The nanobody in this run covered a mostly helical surface of pantetheine-phosphate adenylyltransferase from Holdemania massiliensis, where aromatic and aliphatic side chains lay among polar and charged ones. All structures and binding effects described here were predicted by computer, and none was measured experimentally.

Target sequence: MKVVIPDAFDPLTWMHMDLIHRTVQIAEEVVLLVMENSALSDWFTIDQRIQIIRDNFPQCNTLQIQSGTGLIVDCVKAMNISVIIRPLTERNCLQSELKQASVNAVLEDQIETLFLPIRPEYAFIDSEAAKQVALFDGELSYFVPPSVLLPLKHKAESLKYLIRRETG

Starting nanobody: EVQLVESGGGLVQAGGSLRLSCVASGITKNSFNMAWYRQPPGNERDWVATIFYDLIFYADSVKGRFTVSRDNAKNTLYLQMNSLEPEDTATYYCWDFKNAIWGQGTLVTVSS

Backbone model:
Amino acid sequence: MKVVIPDAFDPLTWMHMDLIHRTVQIAEEVVLLVMENSALSDWFTIDQRIQIIRDNFPQCNTLQIQSGTGLIVDCVKAMNISVIIRPLTERNCLQSELKQASVNAVLEDQIETLFLPIRPEYAFIDSEAAKQVALFDGELSYFVPPSVLLPLKHKAESLKYLIRRETG
Amino acid sequence: EVQLVESGGGLVQAGGSLRLSCVASGITKNSFNMAWYRQPPGNERDWVATIFYDLIFYADSVKGRFTVSRDNAKNTLYLQMNSLEPEDTATYYCWDFKNAIWGQGTLVTVSS
């Protein structure tokens, strides 16, 4: 079975690590689809995000990484894949996830969405929480794998510096 | 109650080796995400290595010299430290992500 995990991965967190690791145990091929949102809101470039993921899964032949923009279903169809994997976490309201899955199925009736419940210890973790902790100089090890610590800290410092210059 | 106890620290000459142990008690299943950190005297805690399922990650400063392993039957995480340098002097801590707990630490002193 070939599956796709679409996400911004901006940045990769322990929640993503749990999702990816468990998905590669059950699927023959896993494509991580790194979605571009907005240059203004994204902290890391697509290339930086891809490299961070590769650094965390260096010897995983099951795992492929691609980037995409626009509608997820168009990207997934172009890859000739029919299964989207989505995490279920405390931050992912089931009703909202089912609505998105229904919209995708209306747009492409051959595409199915499967949900993977995230382990409780990672369920409160997302990229936006990691960014906020970084901006307030909090402990990042609870949110992101070690390879993300310095890049995330550096990016947060850069953004705080630019804010000070803009307001000063 | 889950507790982590580090041991194996001591005084060693530069170039020497030590093996640290972190024994977990009160755990009914092995944790998938554990790490070694160290705190040099008068400095902040630094990340050393992490084990996540079957993946092992090392800080650049220890890569090639330190090795993490795990004995699931004994609920024990190991840190094998070779080619020790004075800069490796620190209190070494074991950390368990699942329970969000630290051990008490074991002191490693590397003399020149």
């Amino acid at each position: 079975m070939k599956v796709v995990i679409p996400d911004a991965f901006d940045p990769l967190t322990w929640m993503h690590m749990d999702l990816i690791h468990r998905t590669v145990q059950i699927a023959e091929e896993v494509v991580l689809l790194v979605m571009e949102n907005s240059a203004l809101s994204d902290w890391f470039t697509i290339d930086q995000r891809i490299q961070i993921i590769r650094d965390n899964f260096p010897q995983c032949n099951t795992l492929q990484i691609q980037s995409g923009t626009g509608l997820i279903v168009d990207c997934v169809k172009a890859m000739n894949i029919s299964v989207i994997i989505r995490p279920l976490t405390e931050r992912n309201c089931l009703q909202s996830e089912l609505k998105q899955a229904s919209v995708n199925a209306v747009l492409e009736d051959q595409i199915e969405t499967l949900f993977l419940p995230i382990r409780p210890e990672y369920a409160f973790i997302d990229s936006e929480a990691a960014k906020q902790v970084a901006l307030f100089d909090g402990e990042l090890s609870y949110f992101v794998p070690p390879s993300v610590l310095l890049p995330l800290k550096h990016k947060a410092e850069s953004l705080k510096y630019l804010i000070r210059r803009e307001t000063g | 109650e889950v507790q982590l106890v580090e041991s194996g620290g001591g005084l060693v000459q530069a170039g020497g080796s030590l093996r640290l142990s972190c024994v977990a008690s009160g755990i009914t299943k092995n944790s998938f995400n554990m790490a070694w950190y160290r705190q040099p005297p008068g400095n902040e805690r630094d990340w050393v290595a992490t084990i996540f399922y079957d993946l092992i990650f090392y800080a650049d400063s220890v890569k090639g010299r330190f090795t993490v392993s795990r004995d699931n039957a004994k609920n024990t995480l190991y840190l094998q430290m070779n080619s020790l340098e004075p800069e490796d002097t620190a209190t070494y801590y074991c950390w368990d992500f699942k329970n969000a707990i630290w051990g008490q630490g074991t002191l490693v002193t590397v003399s020149s």

Numbering is sequential along each chain, without antibody conventions. Each variant was built on and compared with the reference, the best design up to that point.

## Variant 1: all three CDRs

With K29L, F52L and F97R, the nanobody ranked much lower and had no reliable pose. Its Phe52 had lain against target Trp14, Met17 and His21, and its Phe97 against Trp14, Glu121, Tyr122, Ile125 and Tyr142, while Lys29 had made no lasting contact. Losing both rings at once may have removed too much packing.

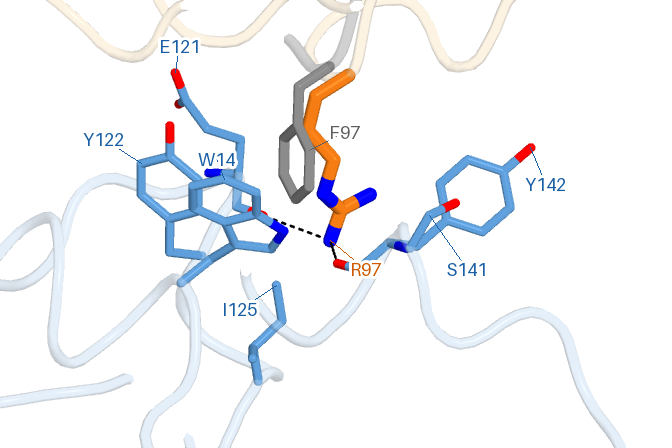
F97R near target Trp14, Tyr122 and Tyr142, with the old side chain gray, the new one orange and target residues blue. These views use one predicted model apiece and draw its polar contacts as dashes; only those that persist from model to model count as bonds in the text.

## Variant 2: aliphatic residues in CDR2

T50I and L55A left the ranking essentially unchanged. Binder Ile50 rested on target Trp14 and Pro146, which threonine had only grazed, but Ala55 gave up leucine's contact with target Phe57. Gain and loss may have cancelled, and the starting design remained the reference.

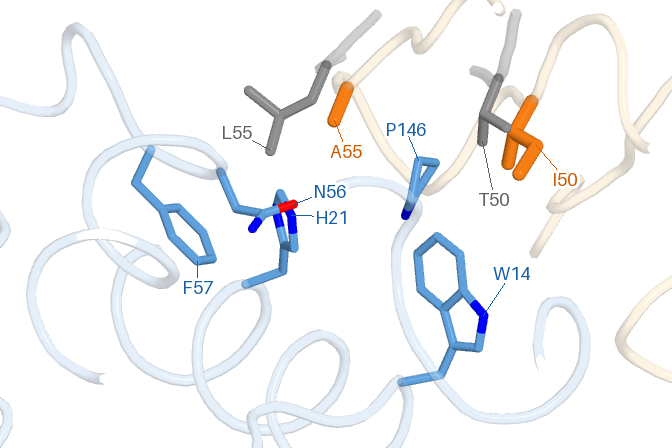
T50I and L55A beside target Trp14, His21, Phe57 and Pro146.

## Variant 3: CDR1 and CDR2

Combining F32M, Y53G and D54S was predicted to weaken binding greatly. Binder Phe32 had leaned on target Arg119, Tyr53 had hydrogen-bonded to Arg119 and packed against His21, and Asp54 had hydrogen-bonded to His21. The variant could not be placed confidently, perhaps because its hold on both residues was disturbed together.

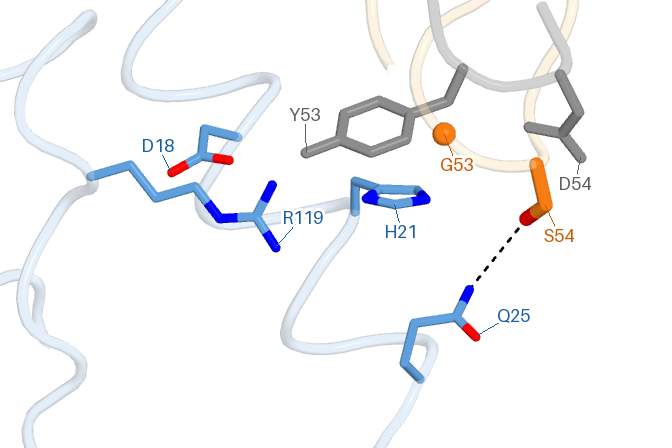
Y53G and D54S near target His21 and Arg119.

## Variant 4: positions 33, 57 and 98

The variant carrying N33K, F57I and K98N was expected to be a far weaker binder. Binder Asn33 had touched target Trp14 and hydrogen-bonded to Tyr122, a site that lysine might have crowded. Binder Phe57 had met target Asn56, and Lys98 had only brushed Glu121. With no dependable pose, the cause stayed uncertain.

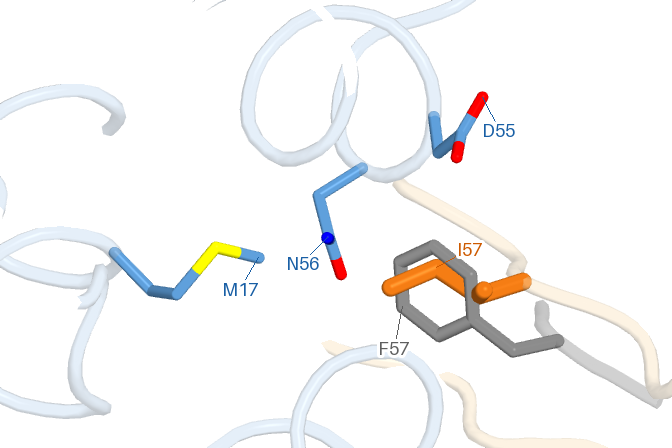
Binder F57I with target Met17, Asp55 and Asn56.

## Variant 5: positions 33 and 55

N33G with L55Q ranked lower. Glycine left the binder without Asn33's contacts to target Trp14 and Tyr122. Binder Gln55 traded packing against target Phe57 for hydrogen bonds to His21 and the Asn56 backbone, while Asp54 lost its own bond to His21. The new polar contacts apparently did not repay these losses.

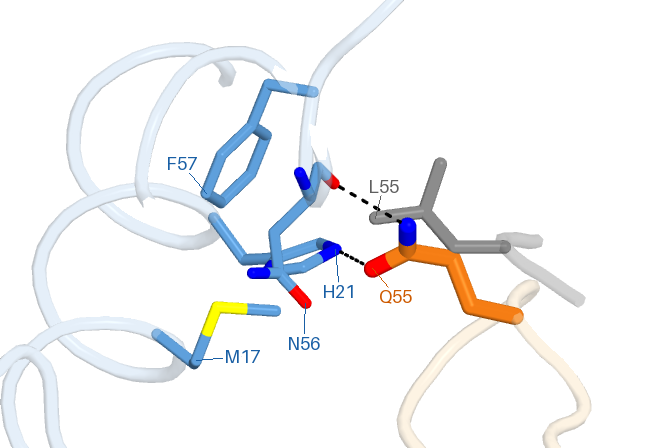
L55Q among target His21, Asn56 and Phe57.

## Variant 6: positions 54 and 57

A much lower ranking followed D54S and F57L, and no convincing pose emerged. Serine may have been too short to replace binder Asp54's hydrogen bond to target His21, and leucine lacked the flat face that binder Phe57 had offered target Asn56.

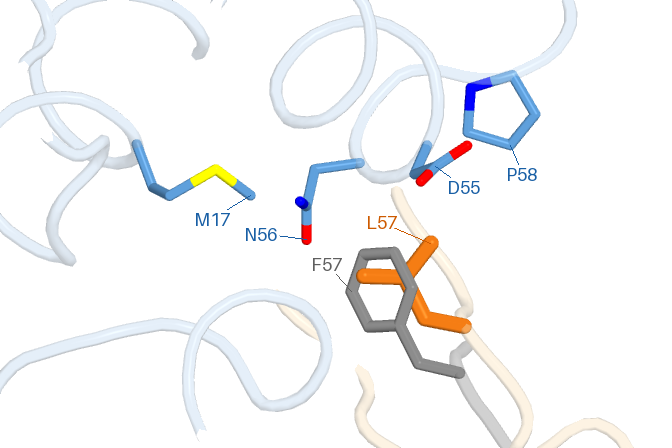
Binder F57L near target Met17, Asn56 and Pro58.

## Variant 7: rings in CDR2

T50F, F52I and F57N together were predicted to weaken binding sharply. They put a bulky ring at binder position 50, beside target Trp14 and Pro146, and removed the rings at 52 and 57. Crowding or lost packing could explain the result, but the pose was too uncertain to tell.

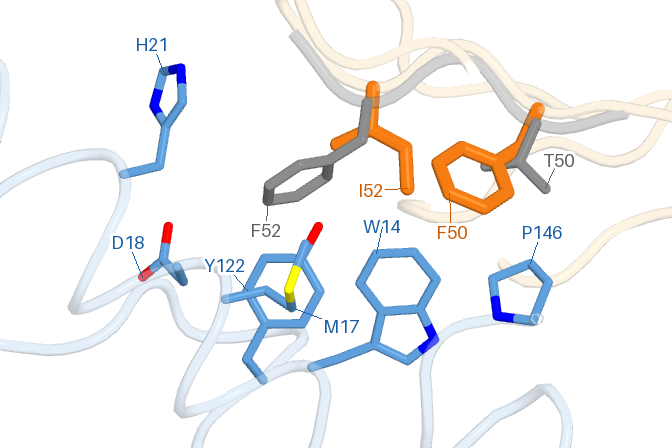
F52I and T50F laid onto the earlier design's pose, with target Trp14, Met17, His21 and Pro146.

## Variant 8: a leucine and two tyrosines

F52L, L55Y and F97Y also ranked far lower, without a trustworthy pose. The tyrosines added bulk near target Phe57 and a hydroxyl near Trp14 and Tyr142. This was the third such outcome after replacing binder Phe52, which suggested that its ring mattered, though it was never changed alone.

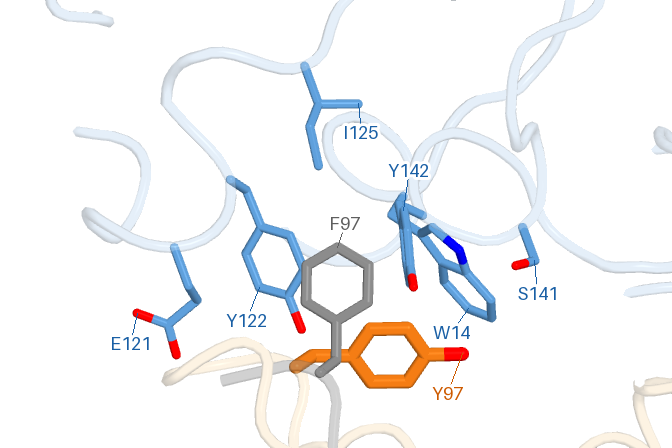
F97Y among target Trp14, Tyr122, Ile125 and Tyr142.

## Variant 9: CDR2 and CDR3

D54E, W95F and F97N were predicted to strengthen binding, and this variant became the reference. Binder Glu54 kept the hydrogen bond to target His21, while the smaller Phe95 only skimmed Ser141 and Tyr142. Asn97 gave up phenylalanine's broad packing but hydrogen-bonded to target Trp14 and the Ser141 backbone, and binder Lys98 and Ala100 settled against Glu121 and Tyr142, respectively. This aromatic patch seemed to welcome a polar partner, although no substitution could be credited separately.

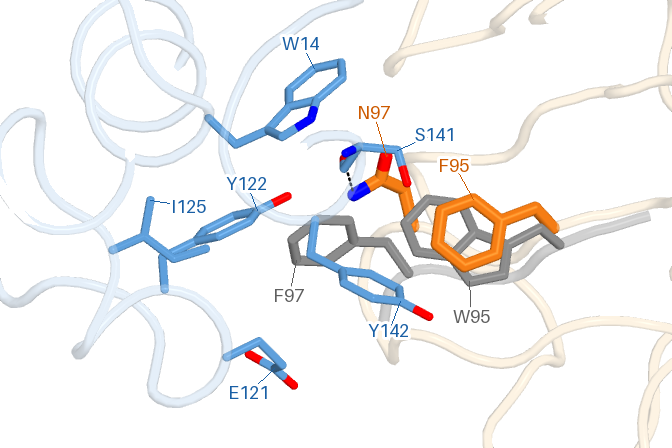
F97N and W95F near target Trp14, Ser141 and Tyr142.

## Variant 10: positions 95 and 97

Adding F95W and N97R ranked higher still. The restored binder Trp95 packed against target Ser141 and Tyr142. Arg97 lay along Tyr122 and Tyr142 and hydrogen-bonded to the backbone of Glu121 and Tyr142, plausibly because arginine combines a long, flat packing surface with hydrogen-bond donors. Its presence in variant 1 had therefore been no general verdict on arginine. The new reference differed from the start only by D54E and F97R.

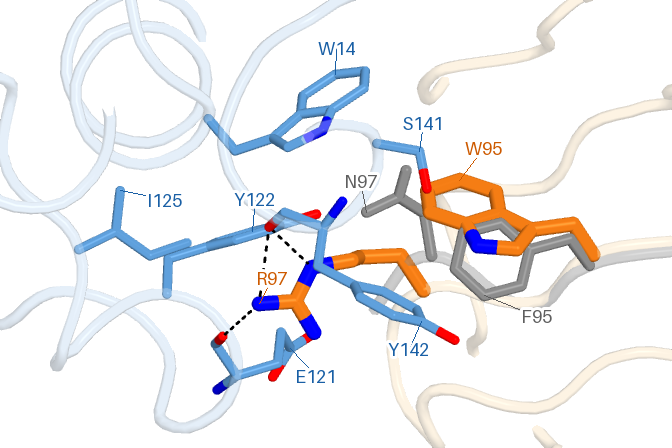
N97R and F95W with target Glu121, Tyr122, Ser141 and Tyr142.

## Variant 11: positions 32, 52 and 55

F32Y, F52P and L55Y gave what was expected to be a much weaker binder, with no settled pose. Proline removed the binder's ring from target Trp14, Met17 and His21 and may have distorted CDR2. The tyrosines, replacing residues that had faced target Arg119 and Phe57, could not be judged separately.

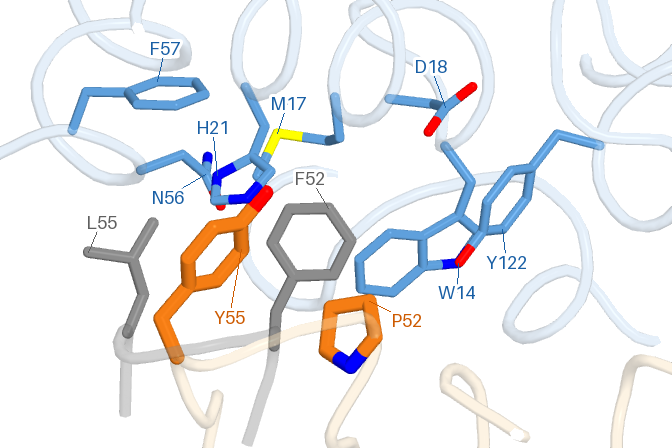
F52P and L55Y near target Trp14, Met17, His21 and Phe57.

## Variant 12: positions 32 and 95

The pair F32E and W95L ranked far below the reference. Binder Glu32 formed a salt bridge with target Arg119 and a hydrogen bond to Tyr122, but came close to the like-charged Asp18. Leu95 kept target Tyr142 and lost Ser141, and binder Arg97 lost its hold on Glu121 and Tyr122. Repulsion and a loosened CDR3 may have outweighed the salt bridge.

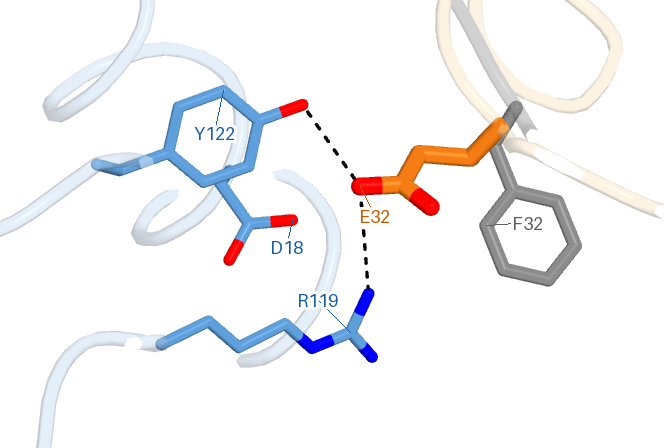
F32E with target Asp18, Arg119 and Tyr122.

## Variant 13: positions 97 and 98

Binding was predicted to weaken markedly with R97I and K98Y. Binder Ile97 packed against target Trp14 and Tyr142 but could not supply arginine's bonds to the target backbone. Tyr98 still touched target Glu121, without lysine's complementary charge, and binder Trp102 lost its hydrogen bond to Tyr142. These polar losses offered a likely explanation.

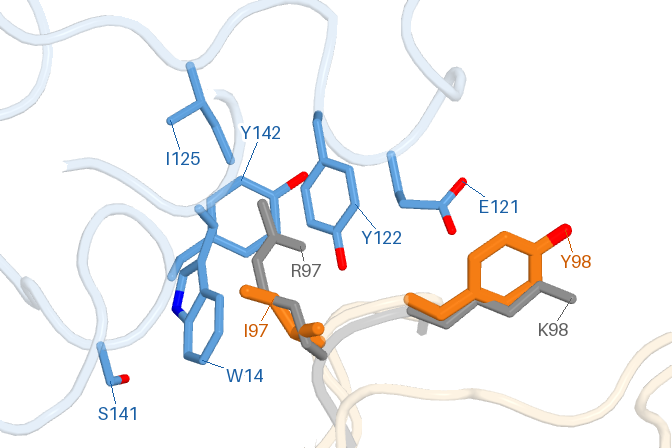
R97I and K98Y near target Trp14, Glu121 and Tyr142.

## Variant 14: positions 33 and 97

N33M and R97F likewise ranked much lower. Binder Met33 touched target Trp14 and Tyr122, and Phe97 touched Tyr122, Ile125 and Tyr142, but the hydrogen bonds from both positions vanished. Binder Leu55 and Phe57 also slipped off their partners. Nonpolar packing seemed a poor substitute for those bonds.

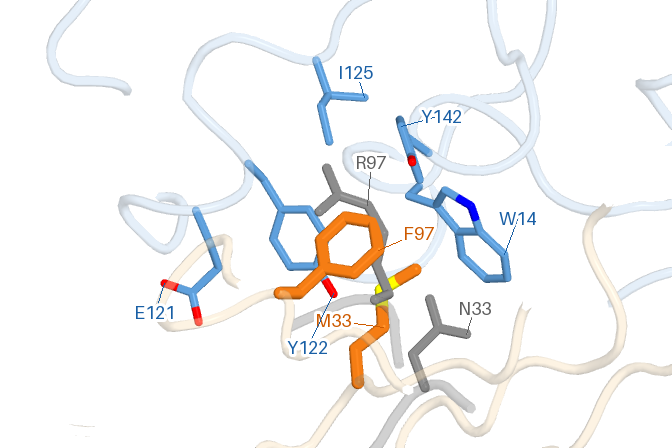
R97F and N33M among target Trp14, Glu121, Tyr122 and Tyr142.

## Variant 15: tryptophans in CDR2

With Y53W and L55W, the nanobody was expected to be a stronger binder and became the reference. Its Trp53 exchanged tyrosine's hydrogen bond to target Arg119 for packing and kept His21. Trp55 spread over target Ile20, His21, Val24 and Phe57, where leucine had reached only Phe57, and binder Glu54 gained a hydrogen bond to Gln25. Fuller coverage of this largely hydrophobic patch probably helped, though the tryptophans were only tried together.

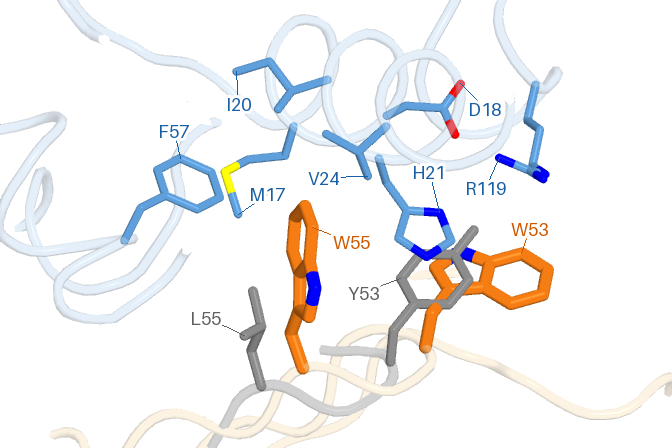
L55W and Y53W with target Ile20, His21, Val24, Phe57 and Arg119.

## Variant 16: positions 50, 55 and 100

T50A, W55F and A100V were predicted to weaken binding substantially. Binder Phe55 met target Phe57 and Cys60 but left Ile20, His21 and Val24 behind. Val100 lacked the backbone hydrogen bond that Ala100 had made to target Tyr142, and binder Trp95 lost Tyr142 too. Ala50, like threonine, hardly engaged the target, so the other substitutions seemed the likelier causes.

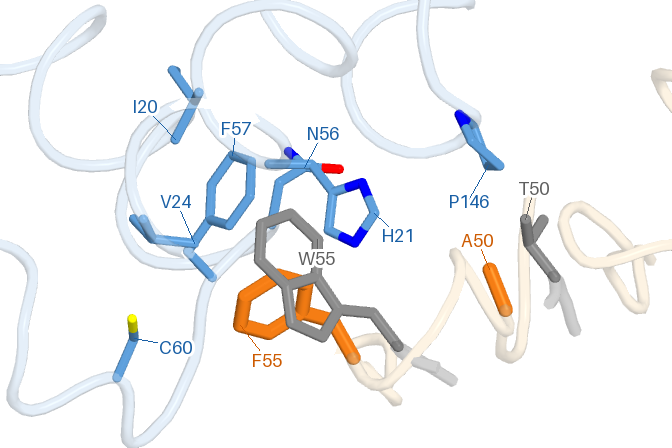
W55F and T50A near target Ile20, His21, Val24, Phe57 and Pro146.

## What the target favored

Variant 15 was the best overall and ranked far above the start, with a confidently predicted interface. It carried Y53W, D54E, L55W and F97R.

Final nanobody: EVQLVESGGGLVQAGGSLRLSCVASGITKNSFNMAWYRQPPGNERDWVATIFWEWIFYADSVKGRFTVSRDNAKNTLYLQMNSLEPEDTATYYCWDRKNAIWGQGTLVTVSS

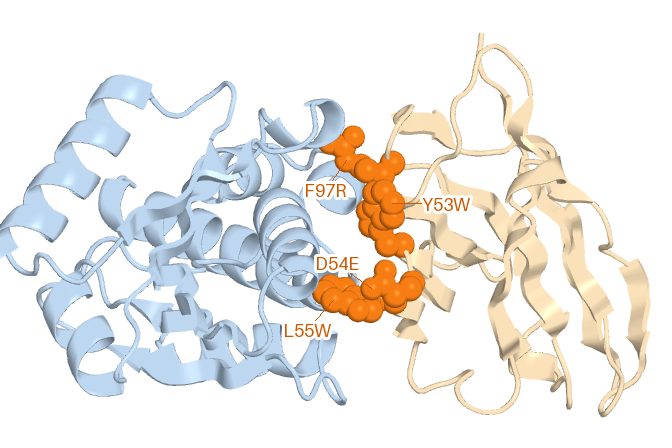
The whole final complex, with the target pale blue, the binder pale orange and side chains that differ from the start as orange spheres.

On the target face around His21, the predictions favored an aromatic CDR2: Phe52 against Trp14, Met17 and His21, Trp53 against His21 and Arg119, Trp55 over Ile20, Val24 and Phe57, and the binder's own Phe57 against Met17 and Asn56. Among these rings, Glu54 supplied hydrogen bonds to target His21 and Gln25.

Around target Tyr122 and Tyr142, they favored packing combined with hydrogen bonding, from binder Asn33, Trp95, Arg97 and the backbone of a small Ala100. Framework Tyr37, Glu44, Trp47 and Trp102 completed the interface, with Glu44 pairing with target Lys153.

The predictions argued against replacing binder Phe52, Phe57 or Asn33, shrinking Trp55, making position 97 purely hydrophobic, or placing an acid at position 32 near target Asp18. Because every variant combined substitutions, these preferences remained inferences.